The target is a VRR-NUC domain-containing protein from Halomonas.

Target sequence: MTLRIQKPRRPRALTKSGAPRAKPVDWEGQEQAVLIRWLYGEKMRGHPVGELFDATFHVPNGGHRNKKTASDLKRQGVKAGVSDLPVRQARGGWFGLYLEFKATPPKDAPLADSQFKWLEDSEYEGYCAVLALGLEETKEVLREYASWPRTQIAGERLALESGTEWRKG

Starting binder sequence: QEDYFDYVEELAEEYGEGKTPKSAEELVEEVREYFEEEAEENPEDAPQYRSLGKSYAELLEGMLEVAEKQQ

Co-folded model of the target and the binder:
């Protein structure tokens, strides 16, 4: 379902018939999709917050389809409570951002204990951690984070002797 | 079910190709009106529809701005 070639019909014509539209089952997911497209648009417009787009990615929580797949992912290290939107860009003295995204109230799900723990542990480790309820609050958070200067990681960095070289040139 | 994202992208594409008689302002206002109508028809979900409306209108504004600069 990730690739579409055909363009859909205009929603106005479909909804003007009076036929009931299937209500979104996943308000949080729909709002998150709009948020990501908004962020891309900000990048295309050259707005500062758009600089976060290439560093922002979705962590699918509870995307297991069957018992075998769920068991495999758990053995592979999937963890409950991982925040939905990590930002791999260090700003404001933080190493990055973990953003827990919830739908706009009153459709916001409560913060689960595992989600709270993930945010708390991330902050302890030097990541900015935030809970944001809905599109508008999340935009405000991302704009603020993007307004902060890039974190200066000064001093000596240790280098691994183990591992396989991945850098080109 | 139709995806409103694709509809908004189609509006912007048609605008950039000169295939729509409507101004950018008219297109954005139609998006706002669509979501306000949905909010009024579905009071239980009104905050959701109004939030989506703001975001889709802002998204479309940005797309049309880019399209105008490329014309």
């Amino acid at each position: 379902m990730t690739l579409r070639i055909q363009k859909p019909r205009r929603p106005r014509a479909l909804t003007k018939s009076g036929a009931p539209r299937a209500k979104p089952v996943d308000w949080e997911g729909q709002e998150q999709a709009v948020l990501i497209r908004w962020l891309y648009g900000e990048k295309m417009r050259g707005h500062p917050v758009g600089e976060l787009f290439d560093a922002t990615f979705h962590v699918p929580n509870g995307g297991h389809r069957n018992k075998k797949t769920a068991s495999d992912l758990k053995r592979q290290g999937v963890k409950a409570g991982v925040s939905d939107l990590p930002v791999r860009q260090a700003r404001g003295g933080w190493f990055g951002l973990y953003l827990e995204f919830k739908a706009t109230p009153p459709k916001d799900a409560p913060l689960a204990d595992s989600q709270f723990k993930w945010l708390e542990d991330s902050e302890y480790e030097g990541y900015c951690a935030v809970l944001a309820l809905g599109l508008e609050e999340t935009k405000e958070v991302l704009r603020e984070y993007a307004s902060w200067p890039r974190t200066q990681i000064a001093g000596e960095r240790l280098a691994l002797e183990s591992g396989t070289e991945w850098r080109k040139g | 079910q139709e995806d409103y994202f694709d509809y908004v992208e189609e509006l912007a594409e048609e605008y950039g190709e000169g295939k729509t008689p409507k101004s950018a302002e008219e297109l954005v206002e139609e998006v706002r009106e669509y979501f306000e109508e949905e909010a009024e028809e579905n009071p239980e979900d009104a905050p959701q529809y109004r939030s989506l409306g703001k975001s889709y209108a802002e998204l479309l504004e940005g797309m049309l701005e880019v399209a105008e600069k490329q014309q």

All structures and binding changes described here are computational predictions rather than experimental observations.

## Design 1: Q1I

The binder's N-terminal Gln1 has no stable contact with the target. With isoleucine, predicted binding is essentially unchanged. The binder shifts and Ile1 meets target Gln30, apparently to little benefit, so the starting sequence remains the working design.

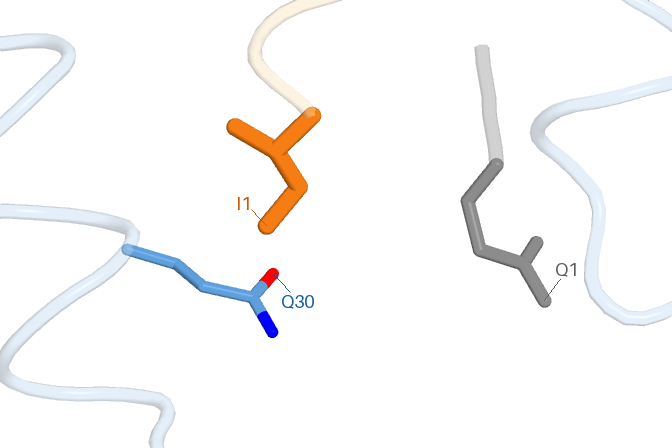
Q1I near target Gln30, with the old binder laid onto the new pose (old side chain gray, new orange, target residues blue). The close-ups each come from a single predicted structure, whose polar contacts are dashed; the description keeps to bonds found in a majority of the models.

## Design 2: L52R/E65A

In binder helix 3, Leu52 rests against target Val34 and Glu65 forms a salt bridge with target Arg45. The pair scores below the working design and is dropped. The binder cannot be placed reliably; either burying a charge or losing the bridge could be responsible.

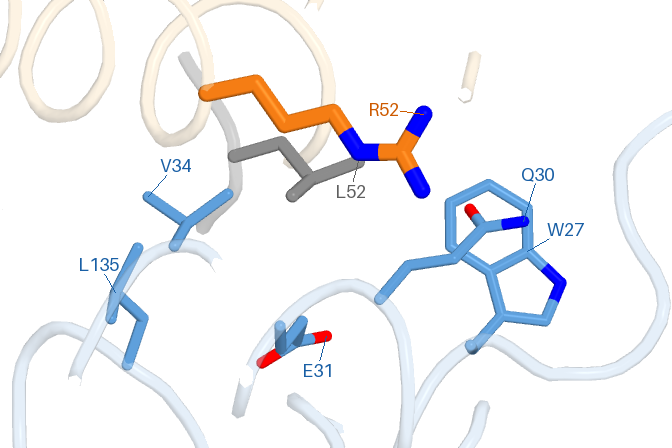
L52R among target Trp27, Glu31, Val34 and Leu135.

## Design 3: E58R

Glu58, in helix 3, hydrogen-bonds to target Trp38 and pairs with target Lys139 and Arg143, although the target's acidic Glu42 is close. The arginine variant is predicted to bind more weakly and is set aside. Its pose is uncertain, but charge reversal probably turns those salt bridges into repulsion.

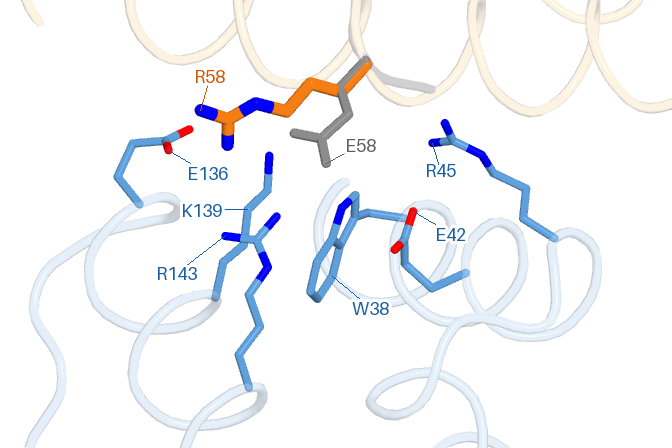
E58R laid onto the earlier pose, near target Trp38, Glu42, Lys139 and Arg143.

## Design 4: Y49F

Tyr49 of helix 3 lies against target Trp27. Removing its hydroxyl has a neutral predicted effect, and tyrosine stays. In a shifted pose, Phe49 touches target Trp27 and Lys23, suggesting that the ring matters more than the hydroxyl.

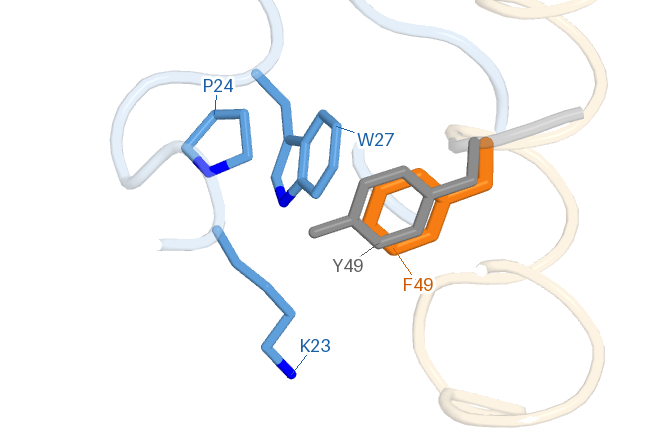
Y49F beside target Lys23, Pro24 and Trp27.

## Design 5: D3P/Y7W

In helix 1, Asp3 makes no lasting contact and Tyr7 only grazes target Pro8. The pair is predicted to bind more tightly and becomes the working design. Pro3 meets target Pro11, while Trp7 brushes target Pro8 and Arg9. As the pose adjusts, binder Glu2 gains a salt bridge to target Arg37, and binder Ser55 reaches target Val34. This repositioning may explain the gain, which cannot be assigned to either replacement alone.

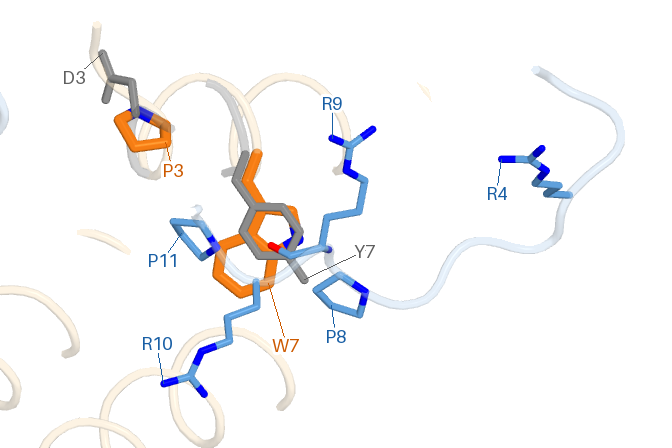
D3P/Y7W alongside target Pro8, Arg9, Arg10 and Pro11.

## Design 6: L52P/V66A

Binder Leu52 now contacts target Glu31, and Val66, further along helix 3, lightly touches target Arg45. The predicted effect is strongly negative, and neither replacement is kept. No dependable pose emerges. Proline plausibly distorts the main binding helix, though V66A may contribute.

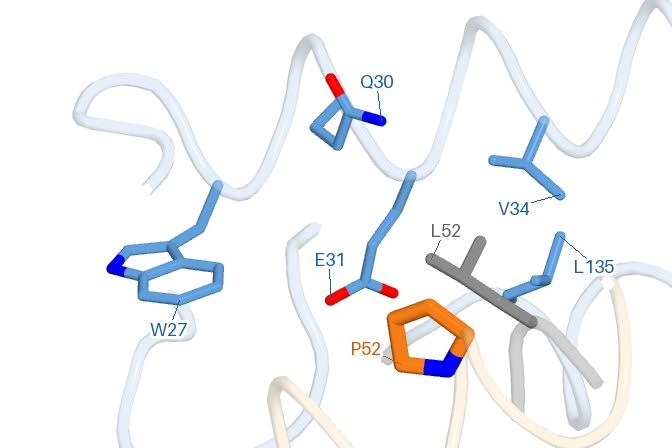
L52P near target Trp27, Glu31 and Val34.

## Design 7: Y56I/E58R

On helix 3, Tyr56 covers target Val34, while Glu58 bonds with target Trp38 and Lys139. This design scores far below the working design and is discarded. Its placement is unresolved. E58R was already unfavorable alone, and losing the aromatic ring may add to the cost.

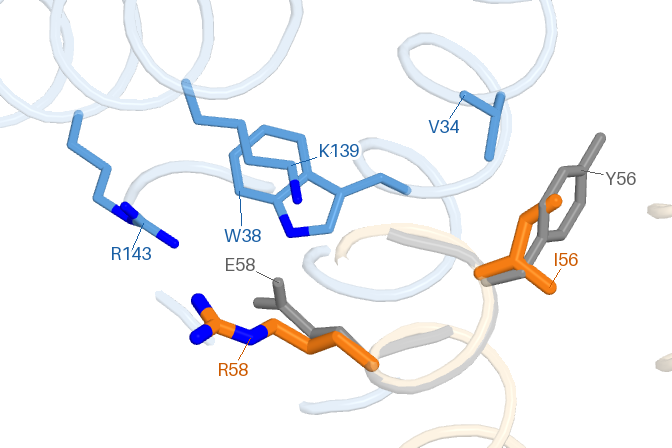
Y56I/E58R laid onto the earlier pose, with target Val34, Trp38, Lys139 and Arg143.

## Design 8: D45H/L52A

Asp45, in the loop before helix 3, touches target Trp27 and pairs with target Lys107; binder Leu52 adjoins target Glu31. The replacements are expected to hurt considerably and are not retained. Without a trustworthy pose, the lost negative charge and the reduced hydrophobic bulk are both candidate causes.

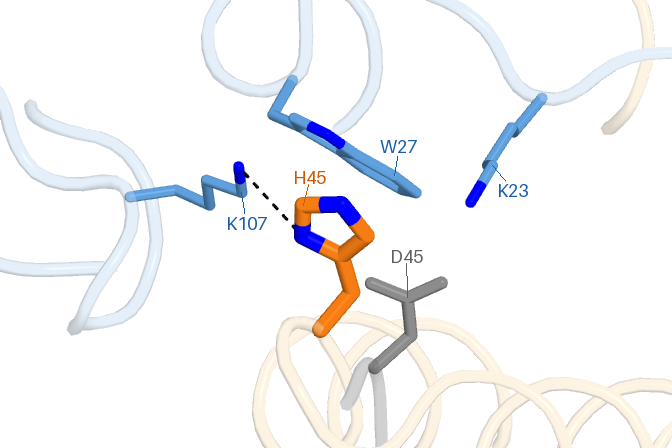
D45H near target Lys23, Trp27 and Lys107.

## Design 9: S55T/K69R

In helix 3, Ser55 contacts target Val34 and hydrogen-bonds to target Lys139, whereas Lys69 has no regular partner. The variant is predicted to bind much more tightly, and both replacements enter the working design. Thr55 preserves serine's interactions and adds packing against target Trp38 and Lys139. Arg69 donates a hydrogen bond to the backbone of target Met44. Threonine's methyl group probably fills spare space while arginine secures the helix end, but their contributions cannot be separated.

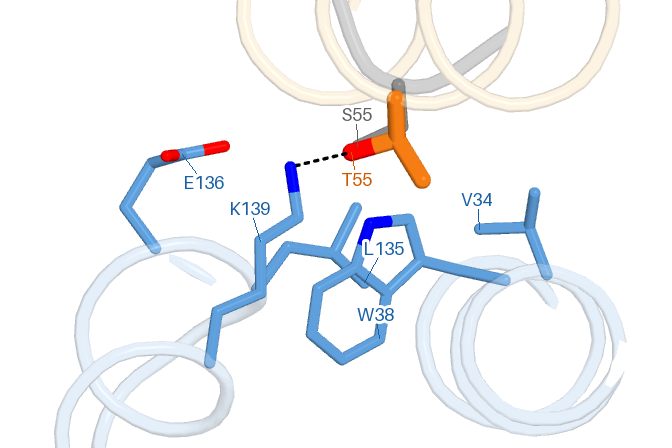
S55T among target Val34, Trp38, Leu135 and Lys139.

## Design 10: E58M/V66Y

Binder Glu58 still bonds with target Trp38 and Lys139, and binder Val66 skims target Met44. The pair scores far lower and is rejected. Met58 lies against Trp38 and forms a backbone hydrogen bond with target Arg45, but cannot supply glutamate's side-chain bonds, a likely cost. Tyr66 finds no stable partner, and binder Pro47 and Lys54 lose hold of target Pro106 and Glu136, respectively.

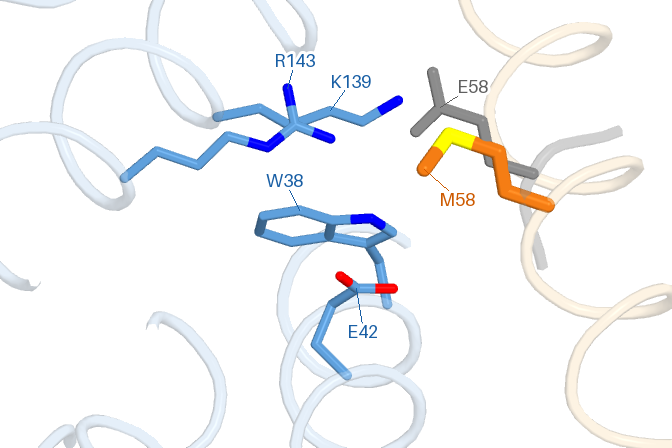
E58M with target Trp38, Glu42, Lys139 and Arg143.

## Design 11: F5S/E37D

Phe5 of helix 1 leans on target Arg37, and Glu37 of binder helix 2 pairs with target Arg10. Predicted binding stays about level, so the working design is unchanged. Ser5 hardly reaches Arg37, Asp37 disengages, and binder Glu2 loses its salt bridge as the pose moves. A bridge gained between binder Glu58 and target Arg143 may compensate.

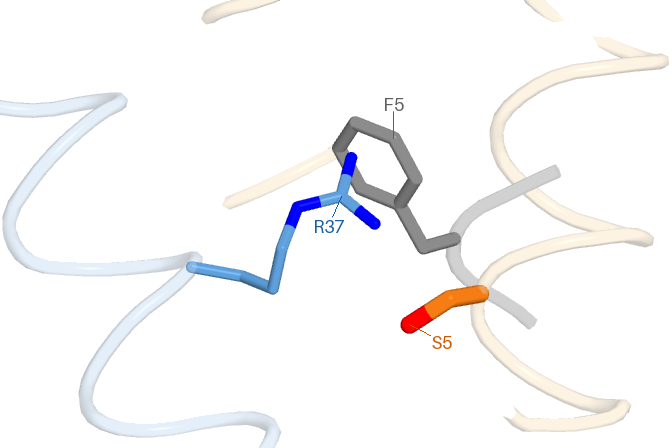
F5S beside target Arg37.

## Design 12: K19V/S51F

The binder's loop residue Lys19 has no persistent target contact, while Ser51 of helix 3 sits just within reach of target Thr104, Leu135 and Glu136. The predicted effect is large and negative, and the pair is dropped. No reliable complex results. Phenylalanine may be too bulky for this spot, although an effect of K19V cannot be excluded.

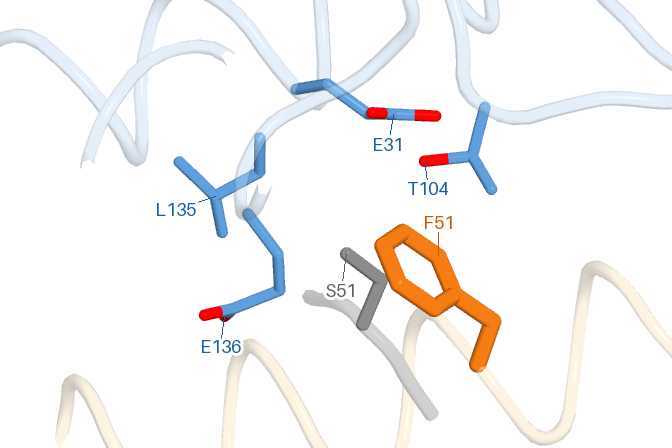
S51F near target Thr104, Leu135 and Glu136.

## Design 13: G62A

Gly62, within helix 3, makes only marginal contact with target Arg45. Alanine is expected to help and joins the working design. Ala62 fits against target Gly41 and Arg45. In the adjusted pose, binder Asn42 hydrogen-bonds to target Lys23, and binder Ser51 and Glu65 settle against target Leu135 and Arg45, respectively. The methyl group likely fills a shallow gap and may also steady the helix.

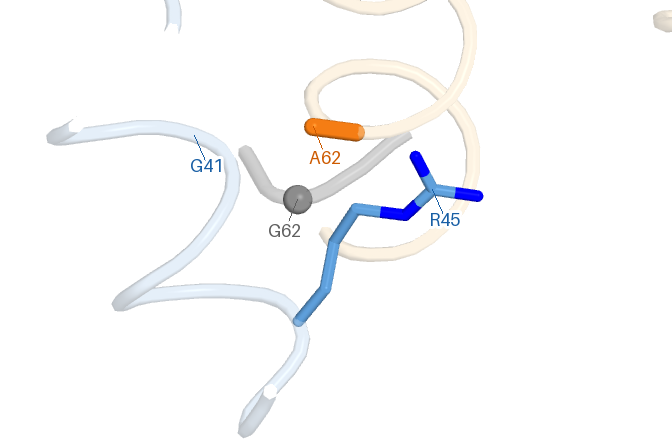
G62A opposite target Gly41 and Arg45.

## Design 14: Y4F/Q48R

Tyr4 of helix 1 grazes target Gln30. Gln48 of helix 3 contacts target Trp27 and Lys107 and hydrogen-bonds to the backbone of target Thr104. The variant is predicted to bind more weakly and is not adopted. Phe4 loses contact, and Arg48 trades the backbone bond for a salt bridge with target Glu31. The binder shifts and its Asn42, Pro47 and Ser51 lose interactions, which probably outweighs the new bridge.

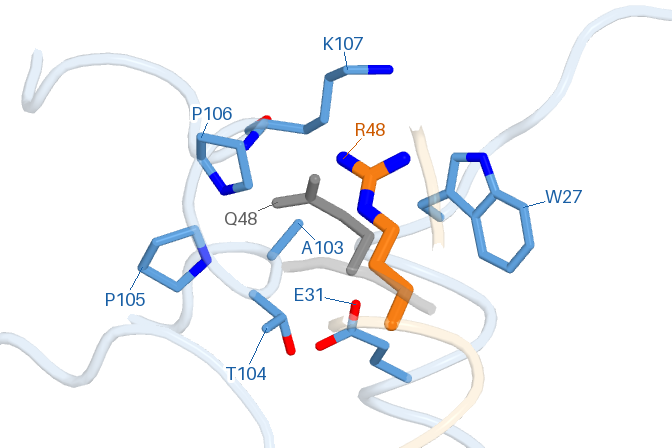
Q48R among target Trp27, Glu31, Thr104 and Lys107.

## Design 15: A62L

Binder Ala62 sits against target Gly41 and Arg45. Leucine scores far below it, so alanine stays. Leu62 reaches the same partners, but binder Asn42, Ser51 and Glu58 lose contacts, while binder Glu44 gains a salt bridge to target Lys23. The gap seems to accept a methyl group, whereas a larger side chain disturbs the rest of the interface.

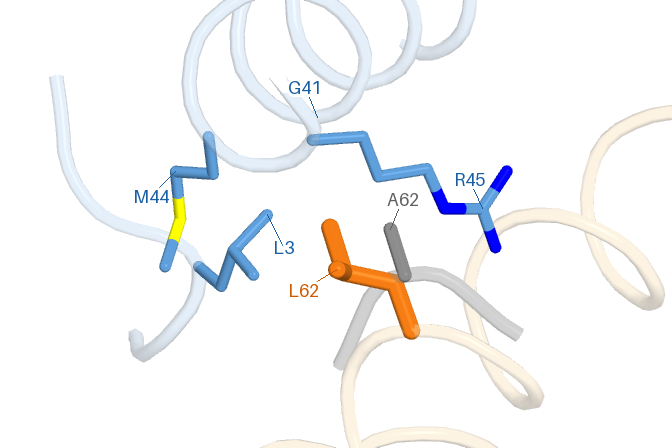
A62L near target Gly41, Met44 and Arg45.

## Design 16: L52F

Binder Leu52 now lies against target Trp27 and Glu31. Phenylalanine is expected to hurt, and leucine is retained. Phe52 additionally reaches target Gln30, Val34 and Leu135, and contacts appear elsewhere, yet binder Asn42 and Ser51 lose their hydrogen bonds. The ring may pry these polar pairs apart, so broader contact need not mean a better fit.

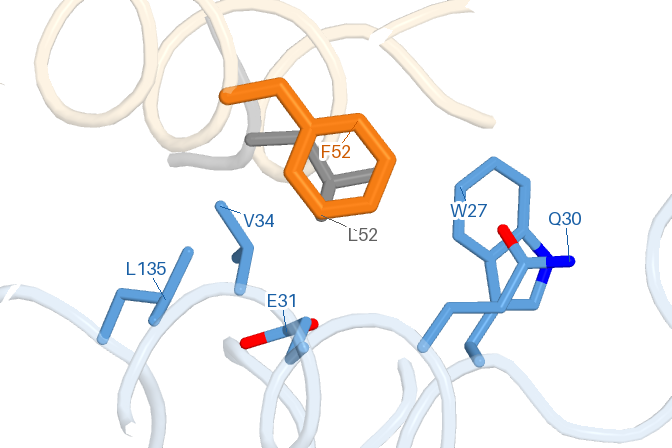
L52F among target Trp27, Gln30, Glu31, Val34 and Leu135.

## Design 17: L59D

Leu59 of helix 3 rests along target Arg37. With aspartate, the binder is predicted to bind far more weakly, and the replacement is discarded. Asp59 forms a salt bridge with Arg37, but the pose changes, binder Glu2 loses its own bridge to that arginine, and binder Asn42 and Ser51 lose contacts. Exchanging one bridge for another probably cannot repay the loss of nonpolar surface.

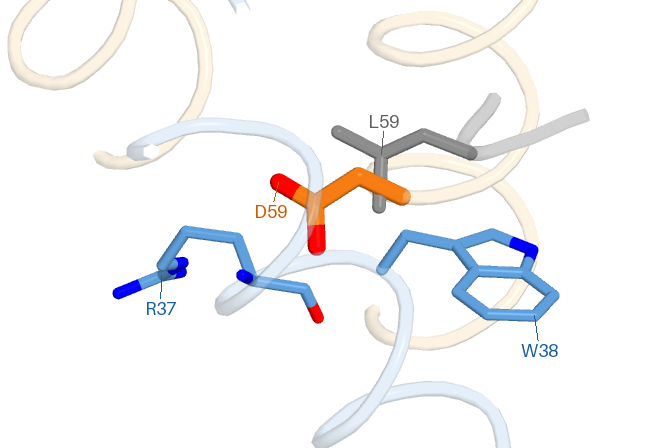
L59D beside target Arg37 and Trp38.

## What the predictions favor

The best design is Design 13, which carries D3P/Y7W/S55T/G62A/K69R and is predicted to bind far more tightly than the starting binder, with a confidently modelled interface.

Final binder sequence: QEPYFDWVEELAEEYGEGKTPKSAEELVEEVREYFEEEAEENPEDAPQYRSLGKTYAELLEAMLEVAERQQ

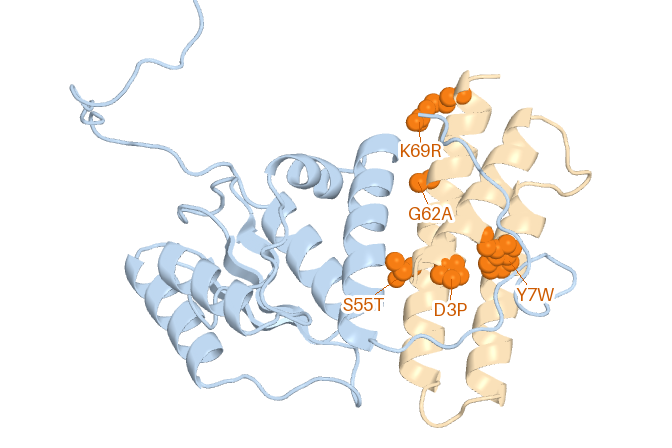
The final complex, with the target pale blue, the binder pale orange and side chains that differ from the start as orange spheres.

Binder helix 3 carries most of the interface, and the predictions favor closely matched side-chain sizes along it: leucine at 52 against target Trp27 and Glu31, leucine at 59 along target Arg37, and alanine at 62 opposite target Gly41. Position 49 accepts either tyrosine or phenylalanine against target Trp27. Among polar residues, glutamate is preferred at 58, facing target Trp38 and Lys139.

Evidence from paired replacements supports binder Thr55, between target Val34, Trp38 and Lys139, together with binder Arg69 at the backbone of target Met44, and likewise Pro3 with Trp7 in helix 1. More tentatively, it supports keeping the binder's acidic Asp45, hydrogen-bonding Gln48, small Ser51 and aromatic Tyr56.

The predictions disfavor a positive charge at binder position 58, aspartate at 59, extra bulk at 52 or 62, and probably proline in the middle of helix 3. New contacts are not expected to help when they come at the expense of the existing hydrogen bonds and close packing.